# Binder design against a glutamine amidotransferase domain

The binder covers a target surface made of exposed strands, a short helix and neighboring loops. The target is the glutamine amidotransferase type-2 domain of glutamine--fructose-6-phosphate aminotransferase [isomerizing] from Leptospira interrogans serogroup Icterohaemorrhagiae serovar copenhageni.

Target sequence: CGIVGYAGKKNAESVLVVGLICLEYRGYDSAGIAVLDQGDILVRKSKGKIKDLEAYLREFPAPGNVGIGHTRWATHGEPNQINAHPHTDTNSTVAVVHNGIIENYLELKSQLKKKGHVFQSLTDTEVLPHLLEESKKNGKSNKDSFLELFGKIHGKWAISSVFETEPDRVYFAQDGAPLLIGKGKGEYFLASDISPLTRNCEEVYYVNSGEWGYFSQN

Starting binder: SEEEKERVWLELLRKVYAEAKAKKDEEIKKNGKEGVYEDGALEPVGVHNKLNMKKIEKEAEELLKKIF

Here is the predicted structure of the unmutated complex.
Amino acid sequence: CGIVGYAGKKNAESVLVVGLICLEYRGYDSAGIAVLDQGDILVRKSKGKIKDLEAYLREFPAPGNVGIGHTRWATHGEPNQINAHPHTDTNSTVAVVHNGIIENYLELKSQLKKKGHVFQSLTDTEVLPHLLEESKKNGKSNKDSFLELFGKIHGKWAISSVFETEPDRVYFAQDGAPLLIGKGKGEYFLASDISPLTRNCEEVYYVNSGEWGYFSQN
Amino acid sequence: SEEEKERVWLELLRKVYAEAKAKKDEEIKKNGKEGVYEDGALEPVGVHNKLNMKKIEKEAEELLKKIF
């Protein structure tokens, strides 16, 4: 699995797709992006190779300058567009990508279902946007909602999120799975490995386990 | 092929990065952290986690030339 993210002045769709291609060496079976466009989160996902996502994007573009993307590693079982990242909450106010395993997701999913949440996928990742939605209903800011996740989820993970109400920001955190940040001129890149950062950045920062942050378009 | 060169270059880039990260982590253990944040944003997490991307790219390119 691989994570990419971007905030800057370039077309995010193009940057994210190029970054996902750099991660293709692992042989993935689905890919997707979420891009912020005029206060909306546009999600575009496809099963298959990155070429299939590119074909989908030619028909259904995702214009904008801020976004996140994910590739899912080919495993046993059928690729499924519904199980591809990113995943959103009920009203698409947040999108999340995730590497790793949320060990307690069944318990969290059960609790969320009791509160009226409806799930579309079979993935452990989908609990994350619903946890964020629930935390925001309780009056938490986007930042505090993101931080609250870490006390609730168990396992080794890397997470990135975008929020409809903060269209210039990409949030990130990791605990046991790699994340890097690339700094360019007036732009920032997120990647789960160095490959997507090549030819784009002058500096790279690596995120230690237990750390979190965000970067902004500017 | 150019496709093969790109895959090998990305592989070399990952290896050079891993070595650079390991060296940086060792320096931090010996000398301690110098800071937590560089600016008002909650990223990056500190100056000693920073690596020079152009240097990493140059090293990977030099190794690639030995193969092709």

The minibinder has 68 residues, so three-digit positions always belong to the target. Its first helix lies across target Ile194, Thr198, Arg199 and Tyr206, while a loop and the start of its second helix follow the strand from Glu202 to Tyr206.

All structures and outcomes here are computed predictions, unverified by experiment. Each candidate is built on and compared with the baseline, the best design so far.

## Asp25Ala, Leu42Tyr, His48Ile and Leu51Ile

Is this candidate worth synthesizing for tighter binding? No, it is predicted to bind worse.

Tyr42, on the binder's second strand, reaches target Phe172, and Ile51 keeps the backbone hydrogen bond to Val204. However, Ala25 loses aspartate's hydrogen bond and most of its contact with Tyr206, and Ile48 loses a glancing touch there. The looser hold on Tyr206 may outweigh the gains.

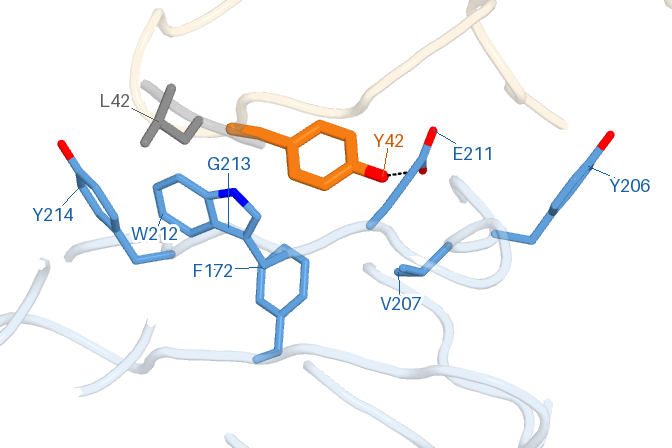
Leu42Tyr is shown with the old side chain gray, the new one orange and target residues, including Phe172 and Tyr214, blue. Dashes in these pictures mark polar contacts in a single prediction; the discussion ignores those that don't recur across predictions.

## Trp9Phe and Lys24Val

Are these first-helix changes likely to strengthen binding? No, their predicted effect is neutral.

Trp9 rests against target Thr198 and Arg199, whereas the smaller Phe9 retains only Arg199. Val24 meets Tyr206 as lysine does, suggesting that this contact needs no charge.

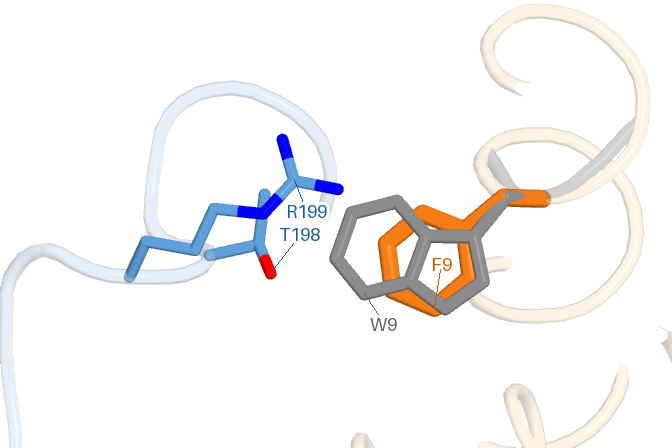
Trp9Phe appears beside target Thr198 and Arg199.

## Tyr17Asn, Leu42Ile, Leu51Lys and Glu57Gly

Where does this candidate land relative to the baseline? It is predicted to fall far below.

In the baseline, Tyr17 covers target Leu180 and Ile194, Leu42 grazes Tyr214, Leu51 leans on Tyr206, and Glu57 hydrogen-bonds to Thr198 and the Arg199 backbone. The changes plausibly remove several supports at once, but the candidate cannot be placed reliably, so its contacts are unknown.

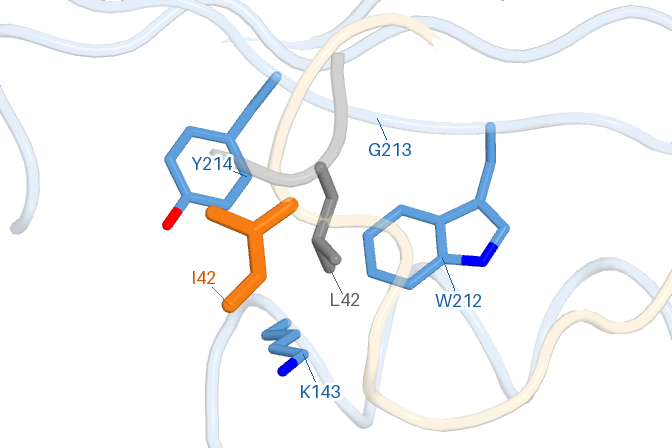
Leu42Ile is shown with target Trp212 and Tyr214.

## Asp25Trp and Asn49Tyr

Would this pair be worth making for tighter binding? No, predicted binding is much worse.

Both original residues hydrogen-bond to target Tyr206, Asn49 through its backbone. Two bulky rings may crowd that spot, though no dependable binding arrangement emerges to support the idea.

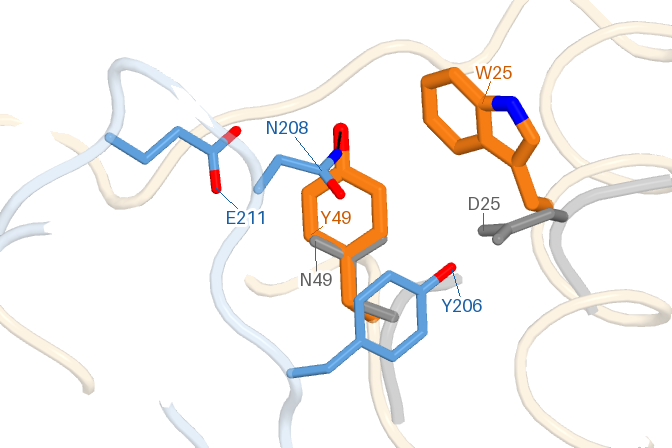
Asn49Tyr and Asp25Trp are drawn with target Tyr206, Asn208 and Glu211.

## Arg14Leu and Tyr17Trp

Should these first-helix changes strengthen binding? No, they are expected to weaken it.

Trp17 keeps target Leu180 and Ile194 and adds Val204 and Tyr206. Leu14, however, gives up arginine's hydrogen bond to Ser195 and its contact with the target's Tyr25. Binder Glu57 also loses its bond to Thr198. The extra nonpolar contact apparently fails to repay these losses.

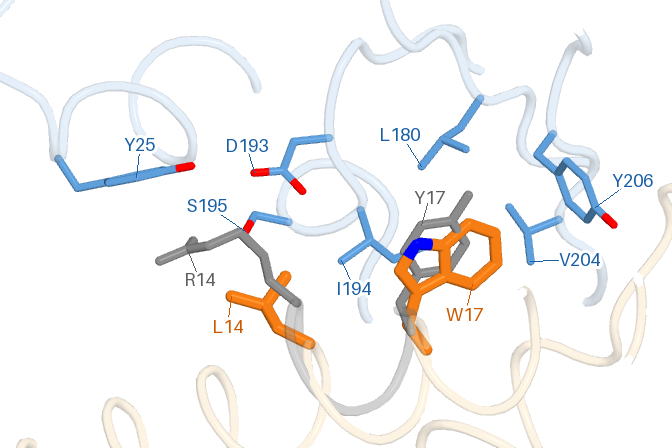
Tyr17Trp and Arg14Leu appear with target Leu180, Ile194 and Ser195.

## Tyr17Met and Gly46Ile

Where does this pair stand against the baseline? It is modelled as on par.

Flexible Met17 preserves the contacts with target Leu180 and Ile194 and adds Val204. Where glycine only brushes Tyr205, Ile46 fits against Phe172, Ile181, Tyr205 and Glu211. Binder Leu13 and Arg14 each lose some packing, which may offset the gains.

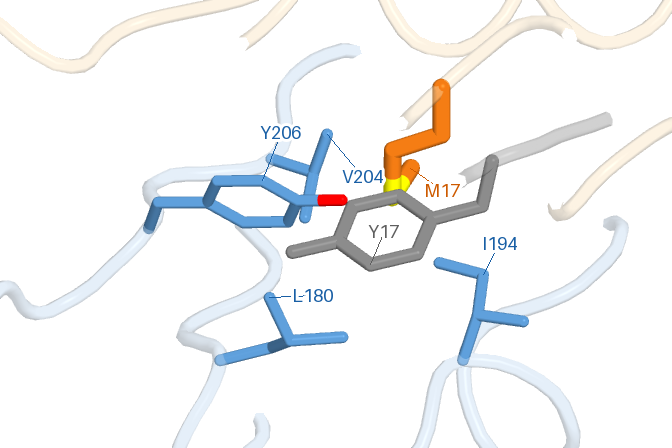
Tyr17Met is shown among target Leu180, Ile194 and Val204.

## Lys24Leu, Val45Phe, Leu51Met and Ile56Leu

Does this candidate merit synthesis as a tighter binder? No, its predicted binding is weaker.

Leu24 and Met51 preserve the contacts with target Tyr206. Phe45 trades Glu211 for Phe172, Ile181 and Tyr205, seemingly good partners for a ring. In the second helix, Leu56 loses a faint contact with Val204, and Glu57 loses its Thr198 hydrogen bond. That loosening may matter, but no single change can be blamed.

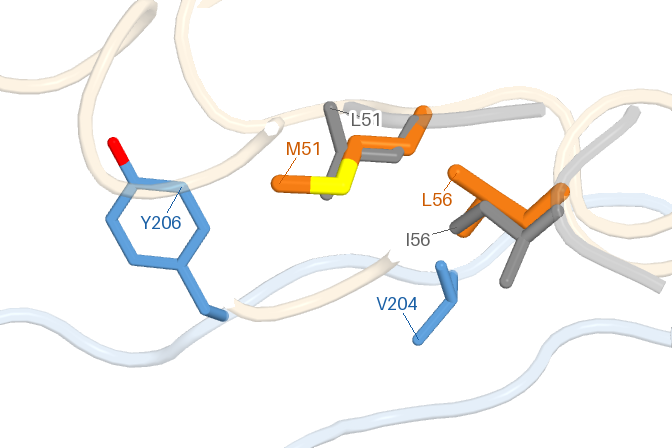
Leu51Met and Ile56Leu are drawn with target Val204 and Tyr206.

## Trp9Tyr

Is Trp9Tyr likely to strengthen binding? Yes, the prediction is tighter binding, and this candidate becomes the baseline.

Like tryptophan, Tyr9 lies against target Thr198 and Arg199, but it also hydrogen-bonds to Thr198. The gain belongs to this lone change, probably because a hydroxyl-bearing ring suits a patch offering both packing surface and polar partners.

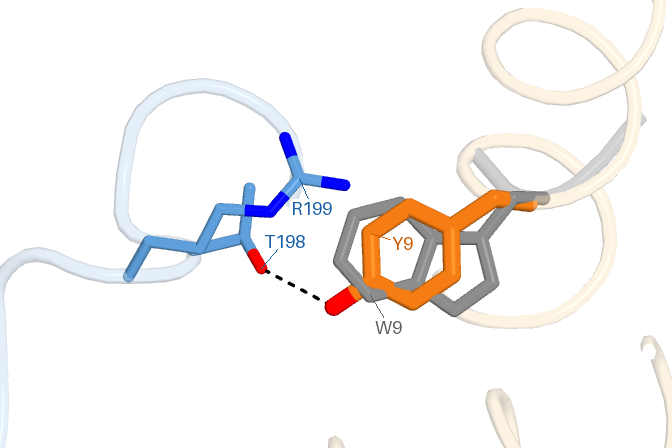
Trp9Tyr appears next to target Thr198 and Arg199.

## Tyr9Phe, Lys21Gly, Asp25Met and Leu42Phe

Where do these changes leave the design? They put it far below the baseline in predicted binding.

Phe9 lacks the bond to target Thr198. Gly21 and Met25 let go of Tyr206, as does binder Lys24, and glycine may also destabilize the helix. Phe42 reaches Phe172, apparently too little compensation.

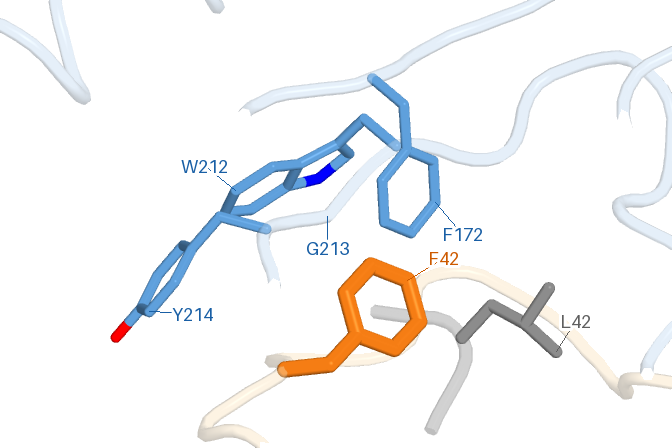
Leu42Phe is shown near target Phe172 and Tyr214, with the old binder laid onto the new pose.

## Ala41Gly and Glu43Tyr

Is this pair worth synthesizing to gain affinity? Probably not, as computed binding looks unchanged.

Glu43 only skims target Tyr205 in the baseline, while Tyr43 settles against Tyr214. In the adjoining loop, Ala41 has no stable partner and Gly41 merely grazes Trp212. Either the aromatic contact adds little or glycine's flexibility cancels its benefit.

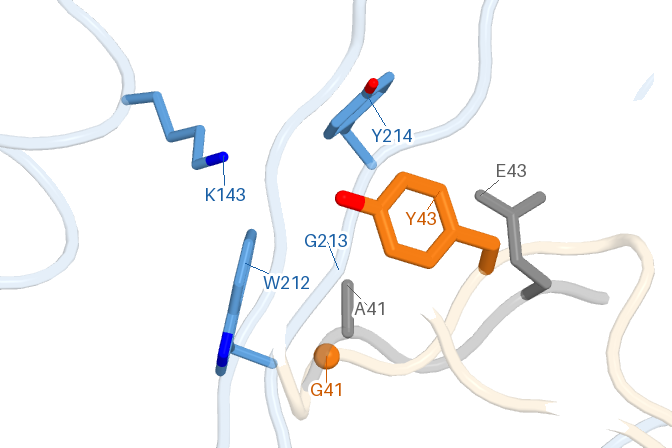
Glu43Tyr and Ala41Gly appear with target Trp212 and Tyr214.

## Glu43Tyr and Pro44Tyr

Are these second-strand changes likely to tighten binding? Yes, the predicted gain is large, and both enter the baseline.

The binder shifts, and both positions leave target Tyr205. Tyr43 lies against Trp212 and Tyr214 and pairs its backbone with Tyr214. Tyr44 contacts Phe172, Val207 and Glu211, hydrogen-bonding to Glu211 and the Tyr206 backbone. Binder Asp39 gains a salt bridge to Lys183, although Asn49 loses its backbone pairing with Tyr206.

Proline restricts the backbone, so replacing it may let the strand align with the target while adding a ring to bury. The neutral result of Glu43Tyr with Ala41Gly points toward position 44, but the tyrosines may act together.

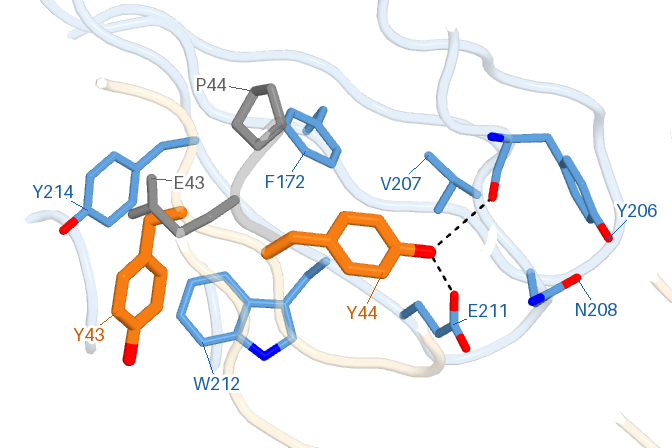
Pro44Tyr and Glu43Tyr are drawn with target Phe172, Glu211, Trp212 and Tyr214, with the old binder laid onto the new pose.

## Tyr44Phe, Val45Pro, Val47Ala and Leu51Met

How does this candidate place against the baseline? It is predicted to land below it.

Phe44 keeps the ring contacts but loses tyrosine's hydrogen bonds. Pro45, which has no amide hydrogen, loses valine's backbone pairing with target Trp212, and Ala47 loses a backbone bond to Glu211. Met51 retains leucine's contacts, so disrupted bonding along the strand is a plausible cause.

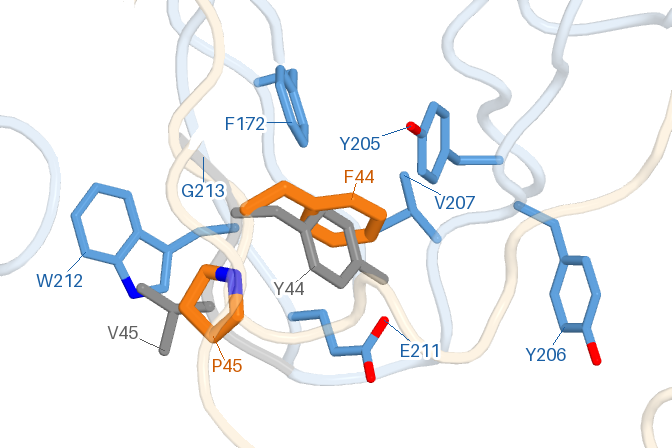
Tyr44Phe and Val45Pro appear with target Phe172, Glu211 and Trp212.

## Lys24Met, Glu34Arg, Tyr44Phe and Met53Phe

Is this candidate worth making for tighter binding? Yes, it is predicted to bind better, and all four changes carry forward.

Loop residue Glu34 has no lasting target contact, whereas Arg34 hydrogen-bonds to the Gly210 backbone. Phe53 puts a rigid ring into methionine's place among Ile194, Leu197, Cys201 and Val204, keeping the backbone bond to Glu202. Met24 stays on Tyr206.

Phe44 retains its packing without tyrosine's hydrogen bonds, suggesting that those bonds are dispensable here. The gain cannot be assigned to any one change.

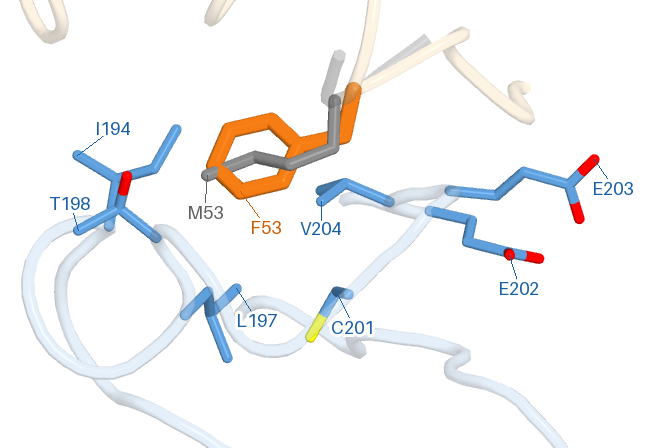
Met53Phe is shown among target Ile194, Leu197, Cys201 and Val204.

## Tyr17Phe

Is Tyr17Phe likely to improve binding? No, it is expected to be neutral.

The ring still covers target Leu180 and Ile194 and now meets Val204. The hydroxyl seems to contribute little on this nonpolar patch.

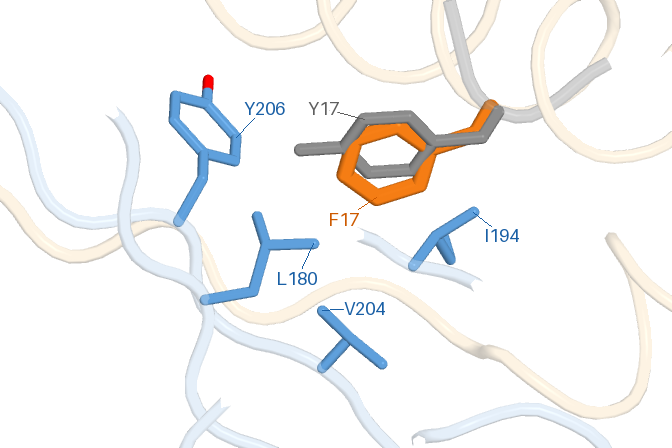
Tyr17Phe appears with target Leu180, Ile194 and Val204.

## Asp25Trp, Asp39Leu, Tyr43Leu and Val45Tyr

Where does this combination land relative to the baseline? The prediction puts it far below.

In the baseline, Asp25 hydrogen-bonds to target Tyr206, Asp39 forms a salt bridge with Lys183, and Tyr43 and Val45 pair with Tyr214 and Trp212. Replacing both aspartates while reshaping the strand may undo this network, but the modelled placement is too uncertain to show new contacts.

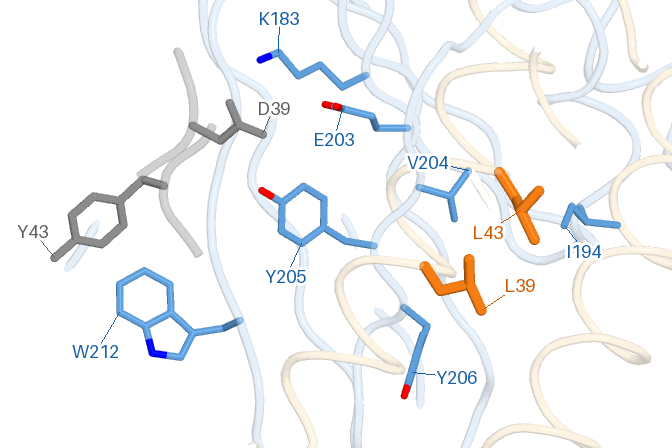
Asp39Leu and Tyr43Leu are drawn with target Lys183, Tyr205 and Trp212, with the candidate laid onto the earlier design's pose.

## The resulting design

The best design carries Trp9Tyr, Lys24Met, Glu34Arg, Glu43Tyr, Pro44Phe and Met53Phe, and is predicted to bind far better than the starting binder.

Final sequence: SEEEKERVYLELLRKVYAEAKAKMDEEIKKNGKRGVYEDGALYFVGVHNKLNFKKIEKEAEELLKKIF

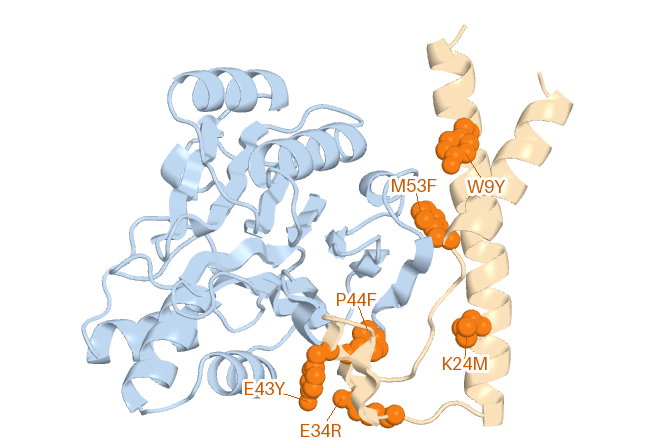
The whole complex shows the target in pale blue, the binder in pale orange and the changed side chains as orange spheres.

## What this target wants from a binder

Along the binder's helices, the predictions favor tyrosine at 9, which both covers and hydrogen-bonds to target Thr198. They also favor large, mostly nonpolar side chains at 17 and 53 around Ile194. Position 24 accepts lysine, valine or methionine against Tyr206.

On the second strand, they favor aromatic residues at 43 and 44, facing target Trp212, Tyr214 and Phe172, with the backbone at 43 and 45 free to pair with the target.

They disfavor proline in that strand and giving up polar contacts for bulk. Binder Arg14, Asp25, Asp39, Asn49 and Glu57 are worth keeping, as are Lys21, Val45 and Leu51. Every candidate replacing one of them is predicted to bind worse, although each also carries other changes.